Mutations in an antibody Fv directed at a Fructobacillus DUF2969 protein

The target was the DUF2969 domain-containing protein from Fructobacillus.

Target sequence: MSKKNQSFAVSLKKEGDLVKVFVDEREIGQIEENQGTFAGTLGKQVVIASAQSEDEALQAMLASYNLYY

Starting Fv, with heavy (HC) and light (LC) chains each numbered sequentially: VH: QVQLPESGPRLVKPSETLSLTCSVSGESISSRGHFWTWIRQHPGKGLEWIGNILSSGFAFYSPSLKTRLTISIDTSKNQFYLRLNSATAADTAVYYCARHSTSYSGGYYTPNKMDVWGQGTTVTVSS VL: DIVMTQSPLSLPVTPGEPASISCRSSQSHGNGNGKPAVDWYLQKPGQSPQLLIYLTENRASGVPDRFSGSGSGTYFTLKISRVEAEDVGVYYCMQMLIPTTTFGQGTKVEIK

In silico complex, binder last:
């Protein structure tokens, strides 16, 4: 049954300084690098403005993300 | 194993600042995929979300409280905090801290859930 | 802002019988993917809330299989197939839509 499907694939598509973030092949938002810091956005909502790494920005996005977003 | 005891003054005078601490034990507050939450419950009423904070210090606030509200984190002390300025009797409640748990590893994401709650601490705002 | 409306607000039950609680969100919040979700919590008398169901239908660890969740869009249901005395308390639905989290008003389940 569906308990094995409680985790979802995450993929990243890098386009220059912009990284598009996908969960289960659906774009949920993006990470933008600017002068060594990283901004993470879910839809229209900025969820972290100045992460110190892409991974930190991604973690903030995923921590805030629900599947119904 | 993970526990989230709340602490702070139980009696606050009107117009003063309500300040609480949540001490995280059994894991690092900086563990990946978690964020930390304050929730309150007024006497005889339901649950009300106050706000969340990530280990980075980035916080989300309830719109109704955000003009008076600050949530902060100290990863070296494994604690996060609630400050609610200009307290009134309407802020009398049981205050809970909670963990929102997610994970991201090996290219896979497990969604958020509030899986660990503190015991709650009662704060009374009264003259 | 999202409003989560629960029905009923009070639910007297007889042990051994089924129970059903509904939760309606004031907004459909999918990004077009059709995956709105709610979580369900139980607060037993004198206790902190505990997670029962997350992402609409997934039982949390240690939750008996008599609890089940379903729903989509703006309408969600928690069902207890056979109520037990230990199931008394207040049930809350919850929806997280960035940047906010919203609880329903609660449904008090008690033995009649």
């Amino acid at each position: 049954m569906s308990k094995k499907n409680q985790s979802f694939a995450v993929s990243l598509k890098k386009e220059g300084d912009l990284v598009k973030v996908f969960v289960d092949e659906r774009e949920i938002g993006q990470i933008e690098e600017n002068q060594g810091t990283f901004a993470g956005t879910l839809g229209k909502q900025v969820v972290i403005a100045s992460a110190q790494s892409e991974d930190e920005a991604l973690q903030a996005m995923l921590a805030s993300y629900n599947l119904y977003y | 194993q993970v526990q989230l005891p709340e602490s702070g003054p139980r009696l606050v005078k009107p117009s003063e600042t309500l300040s609480l601490t949540c001490s995280v034990s059994g894991e690092s507050i900086s563990s990946r995929g978690h964020f930390w939450t304050w929730i309150r419950q007024h006497p005889g009423k339901g649950l009300e979300w106050i706000g969340n904070i990530l280990s980075s210090g980035f916080a989300f606030y309830s719109p109704s409280l955000k003009t008076r509200l600050t949530i902060s984190i100290d990863t070296s002390k494994n604690q996060f905090y609630l400050r609610l300025n200009s307290a009134t009797a309407a802020d009398t409640a049981v205050y809970y801290c909670a963990r929102h748990s997610t994970s991201y590893s090996g290219g896979y994401y497990t969604p958020n859930k509030m899986d660990v709650w503190g015991q709650g601490t009662t704060v009374t705002v009264s003259s | 802002d999202i409003v989560m409306t629960q029905s009923p607000l009070s639910l007297p039950v007889t042990p051994g019988e089924p129970a059903s609680i509904s939760c309606r969100s004031s907004q459909s919040h999918g990004n077009g993917n059709g995956k709105p979700a709610v979580d369900w919590y139980l607060q037993k008398p004198g206790q902190s809330p505990q997670l029962l169901i997350y992402l609409t239908e997934n039982r949390a660890s240690g939750v008996p299989d008599r609890f089940s969740g379903s729903g989509s869009g703006t309408y969600f249901t928690l069902k207890i197939s056979r109520v037990e005395a230990e199931d008394v308390g207040v049930y809350y639905c919850m929806q997280m839509l960035i940047p906010t989290t919203t609880f329903g008003q609660g449904t008090k389940v008690e033995i009649k």

All structures and outcomes described here were predicted by computation, and none was measured.

(1) The first design carried HC Y108R/LC N33K/LC M96R. HC Tyr108 had rested on target Ser7, Phe8 and Ala9, LC Asn33 had hydrogen-bonded to target Arg26, and LC Met96 had packed and made backbone hydrogen bonds with target Asn66 and Tyr68. Against the parent sequence, the design likely tied on binding and was not retained. HC Arg108 hydrogen-bonded to Ser7 and stayed on Phe8, LC Lys33 reached the target Asp24 backbone, and LC Arg96 kept only the Asn66 bond. New polar contacts may have offset lost packing.

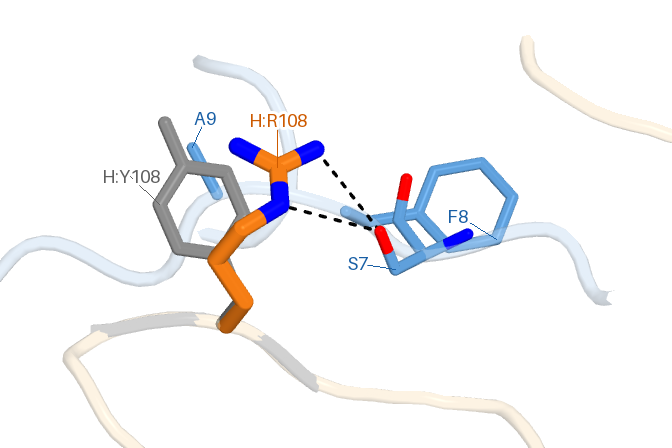
HC Y108R beside target Ser7, Phe8 and Ala9, with the old side chain gray, the new one orange and target residues blue. Throughout, dashed lines are the polar contacts of just the one model drawn; the text follows the consensus of the predictions, so the two can differ.

(2) In HC F35L/HC Y109R/LC G30Y/LC N58I, the main contact at stake was HC Tyr109, which paired backbones with target Phe8 and packed on Leu62 and Tyr65. HC Phe35 had touched target Ala63, LC Gly30 had grazed Tyr68 and Tyr69, and LC Asn58 had met Gln6. These mutations were predicted to disfavor binding and were dropped. No reliable pose emerged. A charge beside the hydrophobic Leu62 was a plausible cause, although the four changes could not be separated.

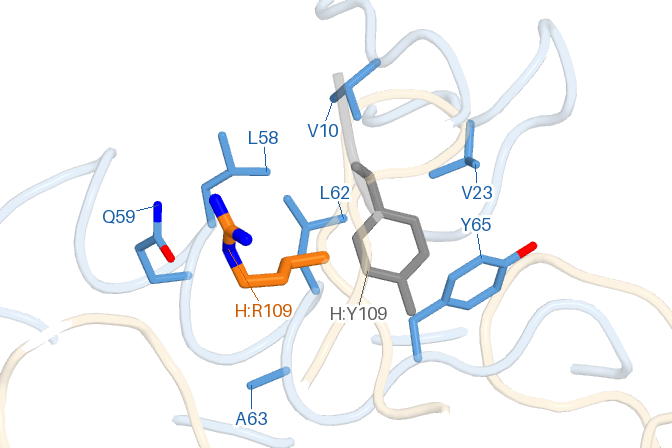
HC Y109R, overlaid on the parent pose, near target Val10, Leu62 and Tyr65.

(3) HC Y104T/HC G107D/LC I98V altered both third CDR loops. HC Tyr104 had covered target Val10, Leu58 and Leu62, HC Gly107 had paired with the Val10 backbone, and LC Ile98 had packed on target Leu42, Gln45, Ser64 and Tyr65. Predicted binding worsened, and the parent sequence stood. The complex could not be modelled with confidence, but a small threonine would probably leave exposed the hydrophobic patch that the ring had covered.

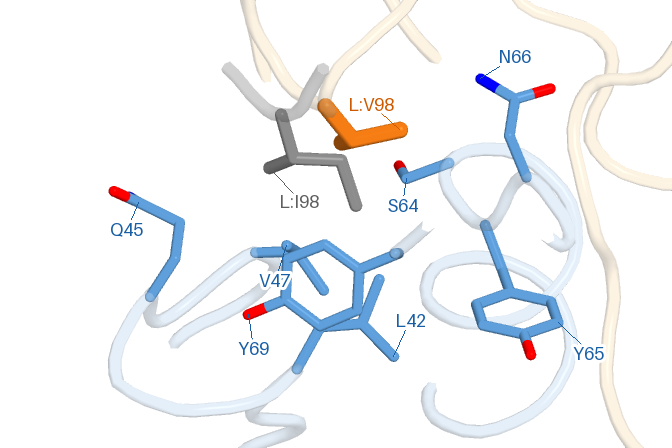
LC I98V, overlaid on the parent pose, among target Leu42, Gln45, Ser64 and Tyr65.

(4) HC L54F/HC G107L/LC Y54H changed a leucine lying on target Ala60, the glycine paired with target Val10, and a framework tyrosine without lasting contact. Binding was expected to be on par with that of the parent sequence, which was kept. HC Phe54 lay on target Ala63 instead, and LC His54 remained uninvolved. HC Leu107 preserved the Val10 bond, presumably because backbone pairing there did not require glycine.

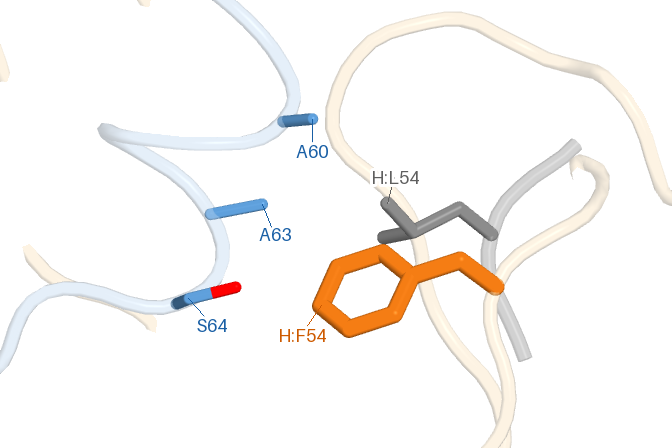
HC L54F beside target Ala60, Ala63 and Ser64.

(5) HC G33A/HC G107L/HC Y109H replaced a glycine whose backbone bonded to target Gln59, along with the residues paired with target Val10 and Phe8. The design likely lost to the parent sequence on binding and was set aside. Its pose was unresolved. Since HC G107L had been tolerated in design 4, suspicion fell on the other two mutations, particularly the more polar histidine facing target Leu62.

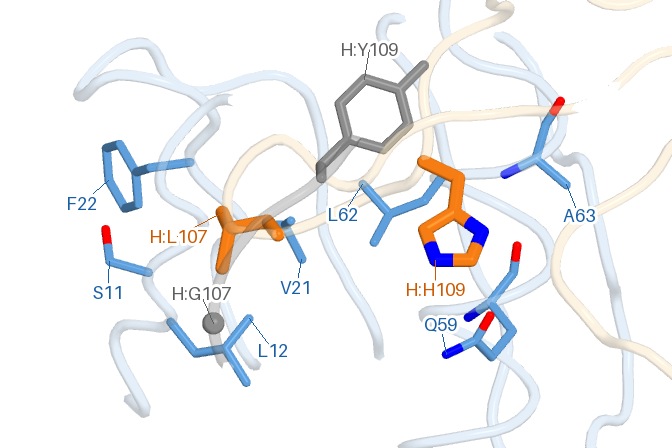
HC Y109H/HC G107L, overlaid on the parent pose, near target Leu12, Val21 and Leu62.

(6) In LC K35N/LC P36Y/LC M96R, the lysine had formed a salt bridge with target Asp24, the proline had brushed target Tyr68, and the methionine had engaged Asn66 and Tyr68. The predicted influence on binding was neutral, and none was carried forward. LC Asn35 packed on Tyr68, LC Tyr36 only skimmed it, and LC Arg96 found no stable partner. The salt bridge thus appeared dispensable.

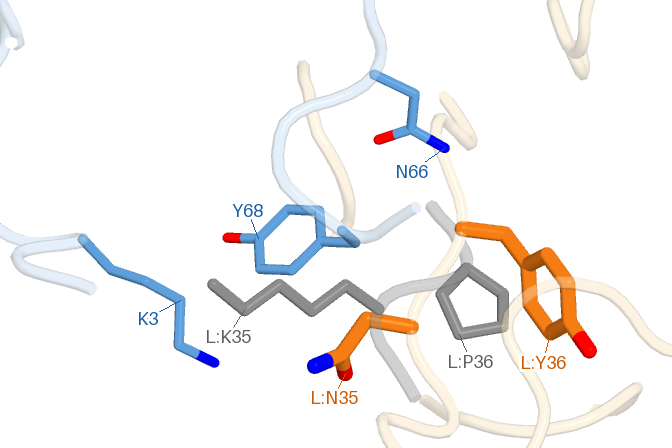
LC K35N/LC P36Y near target Lys3, Asn66 and Tyr68, with the parent overlaid on the new pose.

(7) HC R32F/LC Y54W/LC I98Q removed an arginine that formed a salt bridge with target Asp55 and packed on Gln59, the non-contacting framework tyrosine, and the isoleucine lying between target Leu42 and Tyr65. Predicted binding held, leaving the parent sequence in place. HC Phe32 still packed on Gln59, while LC Trp54 and LC Gln98 made only glancing contacts. Neither the salt bridge nor the isoleucine's packing seemed essential.

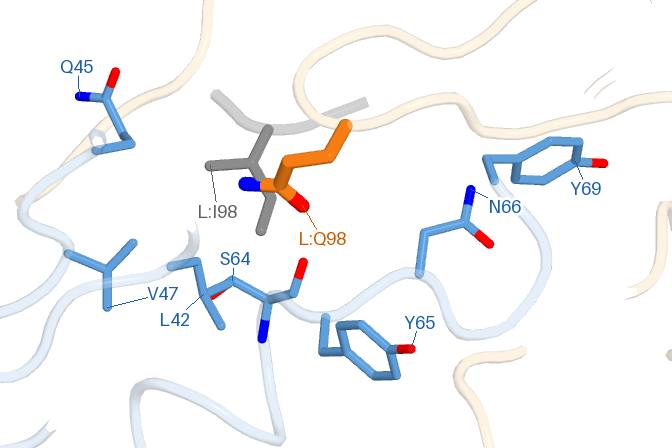
LC I98Q among target Leu42, Tyr65 and Asn66.

(8) HC R32K/HC S56T/LC N31R/LC L97Q revisited the Asp55 salt bridge. HC Ser56 had lightly touched target Ile48 and Glu56, LC Asn31 had packed and hydrogen-bonded with target Tyr69, and LC Leu97 had grazed Tyr68. Binding was expected to match that of the parent sequence, which remained. HC Lys32 kept only the Gln59 contact, LC Arg31 disengaged, and LC Gln97 stayed marginal. HC Thr56 packed on Ile48, perhaps compensating through its added methyl group.

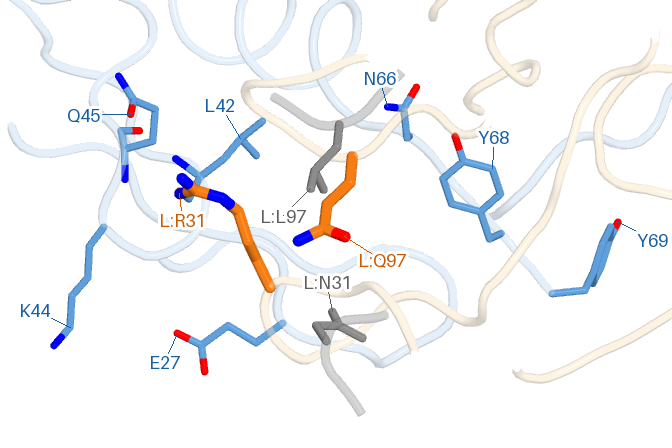
LC N31R/LC L97Q near target Asn66, Tyr68 and Tyr69.

(9) HC F60Y/HC Y109L/LC P99G changed a phenylalanine lying on target Val47 and Ser64, the tyrosine against target Leu62 and Tyr65, and a proline at the edge of target Gln45. The design likely won on binding and became the parent sequence. HC Leu109 kept the Phe8 backbone pairing and Leu62 packing but released Tyr65, and HC Pro111 gained contact with target Gln6. HC Tyr60 touched its partners only lightly, and LC Gly99 had none. Leucine may suit this hydrophobic site, but the mostly reduced contacts did not explain the gain.

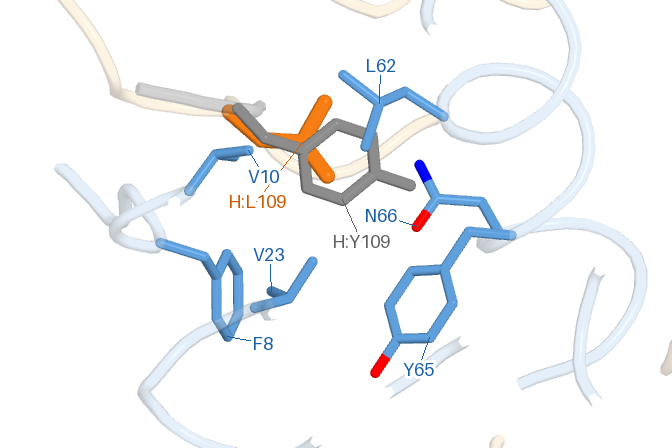
HC Y109L among target Phe8, Val10, Leu62 and Tyr65.

(10) HC Y104W/HC G107D/LC L55H altered the ring over target Val10, Leu58 and Leu62, the glycine paired with Val10, and a leucine without steady contact. Their modelled effect on binding was neutral, and they were not adopted. HC Trp104 still covered both leucines, HC Asp107 kept the backbone bond, and LC His55 packed on target Gln6, Phe8 and Tyr68. Tolerance of aspartate here suggested that losing the aromatic ring had been the more likely problem in design 3.

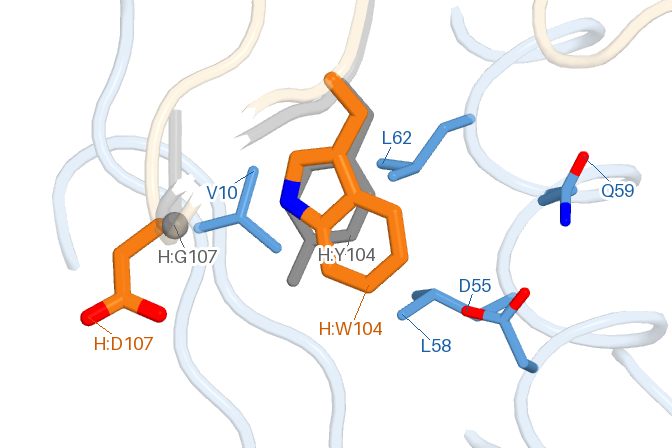
HC Y104W/HC G107D near target Val10, Leu58 and Leu62.

(11) In HC G33N/HC T102S/HC L109V/LC K35I, the leucine had held target Phe8 and Leu62. The other residues now made only faint contacts: HC Gly33 with target Gln59 and Ala63, HC Thr102 with Ala63, and LC Lys35 with Tyr69. Predicted binding was unchanged, as was the parent sequence. HC Val109 kept the backbone pairing and packed on target Val10 and Val23, consistent with a site that accepts aliphatic side chains. HC Asn33 hydrogen-bonded to Gln59, HC Ser102 grazed Leu62, and LC Ile35 lay on target Arg26 and Tyr68.

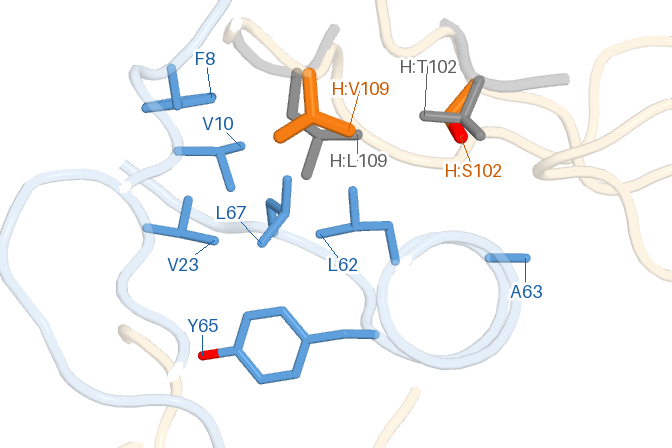
HC L109V/HC T102S near target Phe8, Val10, Val23 and Leu62.

(12) HC R32Q/HC S56T/LC N33K/LC R59E replaced the arginine bridging to target Asp55, a serine now resting on target Glu56, an asparagine now without a partner, and an arginine grazing target Lys3. Binding was expected to be far stronger than that of the parent sequence, and all four mutations were carried forward. The pose shifted. HC Thr56 packed on target Ile48 and Glu56, while the other three made no lasting contact. Elsewhere, HC Phe35 gained target Ser64, HC Leu54 gained Ala63, and HC Asn52 hydrogen-bonded to Tyr68. This reseating on the C-terminal helix probably underlay the gain, which could not be assigned to any one mutation.

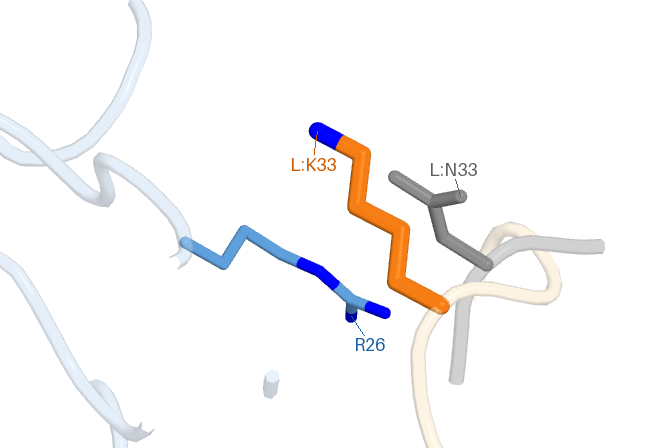
LC N33K and target Arg26, with the parent overlaid on the new pose.

(13) HC F58L alone replaced a ring packed on target Val47. The design likely tied with the parent sequence on binding, and phenylalanine was kept. Leucine only brushed Val47 and Ser64, suggesting that close packing at this position contributed little.

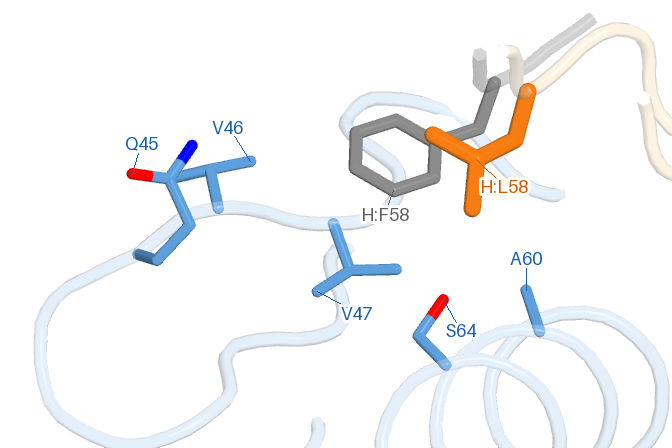
HC F58L near target Val47, Ala60 and Ser64.

(14) LC M96R was then tested alone, at a methionine that now packed on target Leu67 and Tyr68. It was predicted to favor binding and entered the parent sequence. The arginine hydrogen-bonded to the backbones of target Asn66 and Leu67 while packing on Tyr68. LC Ile98 gained backbone pairing with Tyr68 and LC Lys33 met target Tyr65, although HC Thr102 and HC Asn112 each lost a contact with Asn66. Arginine is well suited to the free carbonyls at a helix end. Designs 1 and 6 had shown no net gain with it, so the benefit may have depended on the shifted pose or been masked by accompanying mutations.

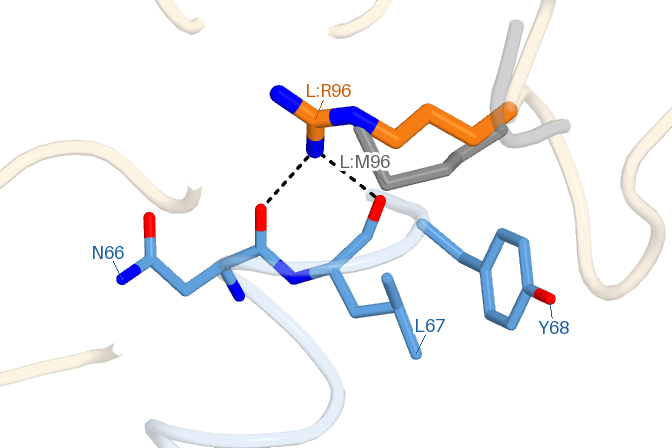
LC M96R beside target Asn66, Leu67 and Tyr68.

(15) HC T102Q changed a threonine that packed on target Ala63 and hydrogen-bonded to Asn66. Predicted binding improved, and the mutation was retained. Glutamine kept both contacts, and the HC Gly33 backbone regained its bond to target Gln59. The longer amide may have reached Asn66 with better geometry, although the similar contacts left the reason uncertain.

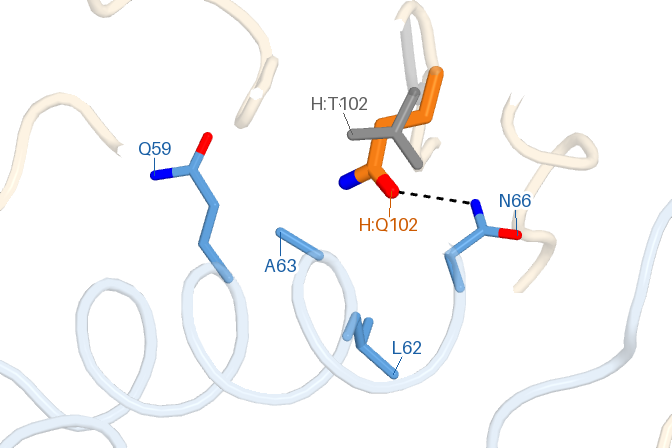
HC T102Q among target Gln59, Leu62, Ala63 and Asn66.

Design 15 was the best overall, with a confidently modelled interface and predicted binding far better than that of the starting Fv. It carried HC R32Q/S56T/F60Y/T102Q/Y109L and LC N33K/R59E/M96R/P99G.

Final sequence: VH: QVQLPESGPRLVKPSETLSLTCSVSGESISSQGHFWTWIRQHPGKGLEWIGNILSTGFAYYSPSLKTRLTISIDTSKNQFYLRLNSATAADTAVYYCARHSQSYSGGYLTPNKMDVWGQGTTVTVSS VL: DIVMTQSPLSLPVTPGEPASISCRSSQSHGNGKGKPAVDWYLQKPGQSPQLLIYLTENEASGVPDRFSGSGSGTYFTLKISRVEAEDVGVYYCMQRLIGTTTFGQGTKVEIK

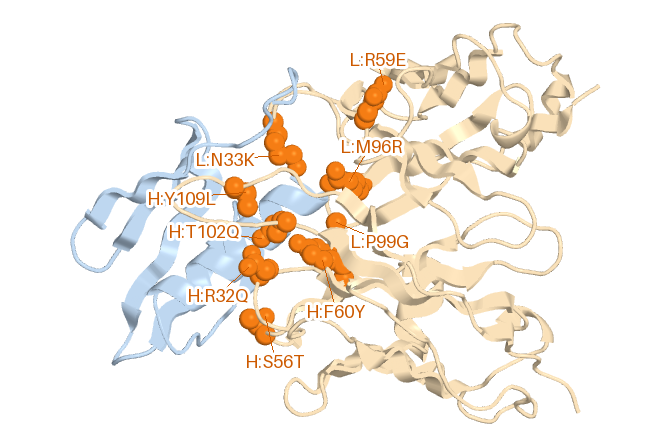
The final complex, with the target pale blue, the binder pale orange and side chains that differ from the start as orange spheres.

The predictions favored a binder that paired its backbone with target Phe8 and Val10, through HC residues 109 and 107, and covered the adjoining hydrophobic patch of Val10, Leu58 and Leu62. This suited a large aromatic side chain at HC 104 and an aliphatic one such as leucine at HC 109, whereas HC 107 accepted glycine, leucine or aspartate. Along the C-terminal helix, HC Phe35 and HC Leu54 supplied nonpolar cover for target Ala60, Ala63 and Leu67, with HC Thr56 on nearby Ile48.

At the helix end, target Asn66 to Tyr68, the predictions favored hydrogen-bond donors. Glutamine at HC 102 and arginine at LC 96 were the only improvements isolated individually, and both were found in the shifted pose. HC Asn52, HC Tyr60 and LC Thr101 added hydrogen bonds to target Ser64 or Tyr68. Salt bridges to target Asp24 and Asp55 appeared unnecessary. The changes to avoid were a small polar residue at HC 104 and arginine or histidine at HC 109, although each was seen only alongside other mutations.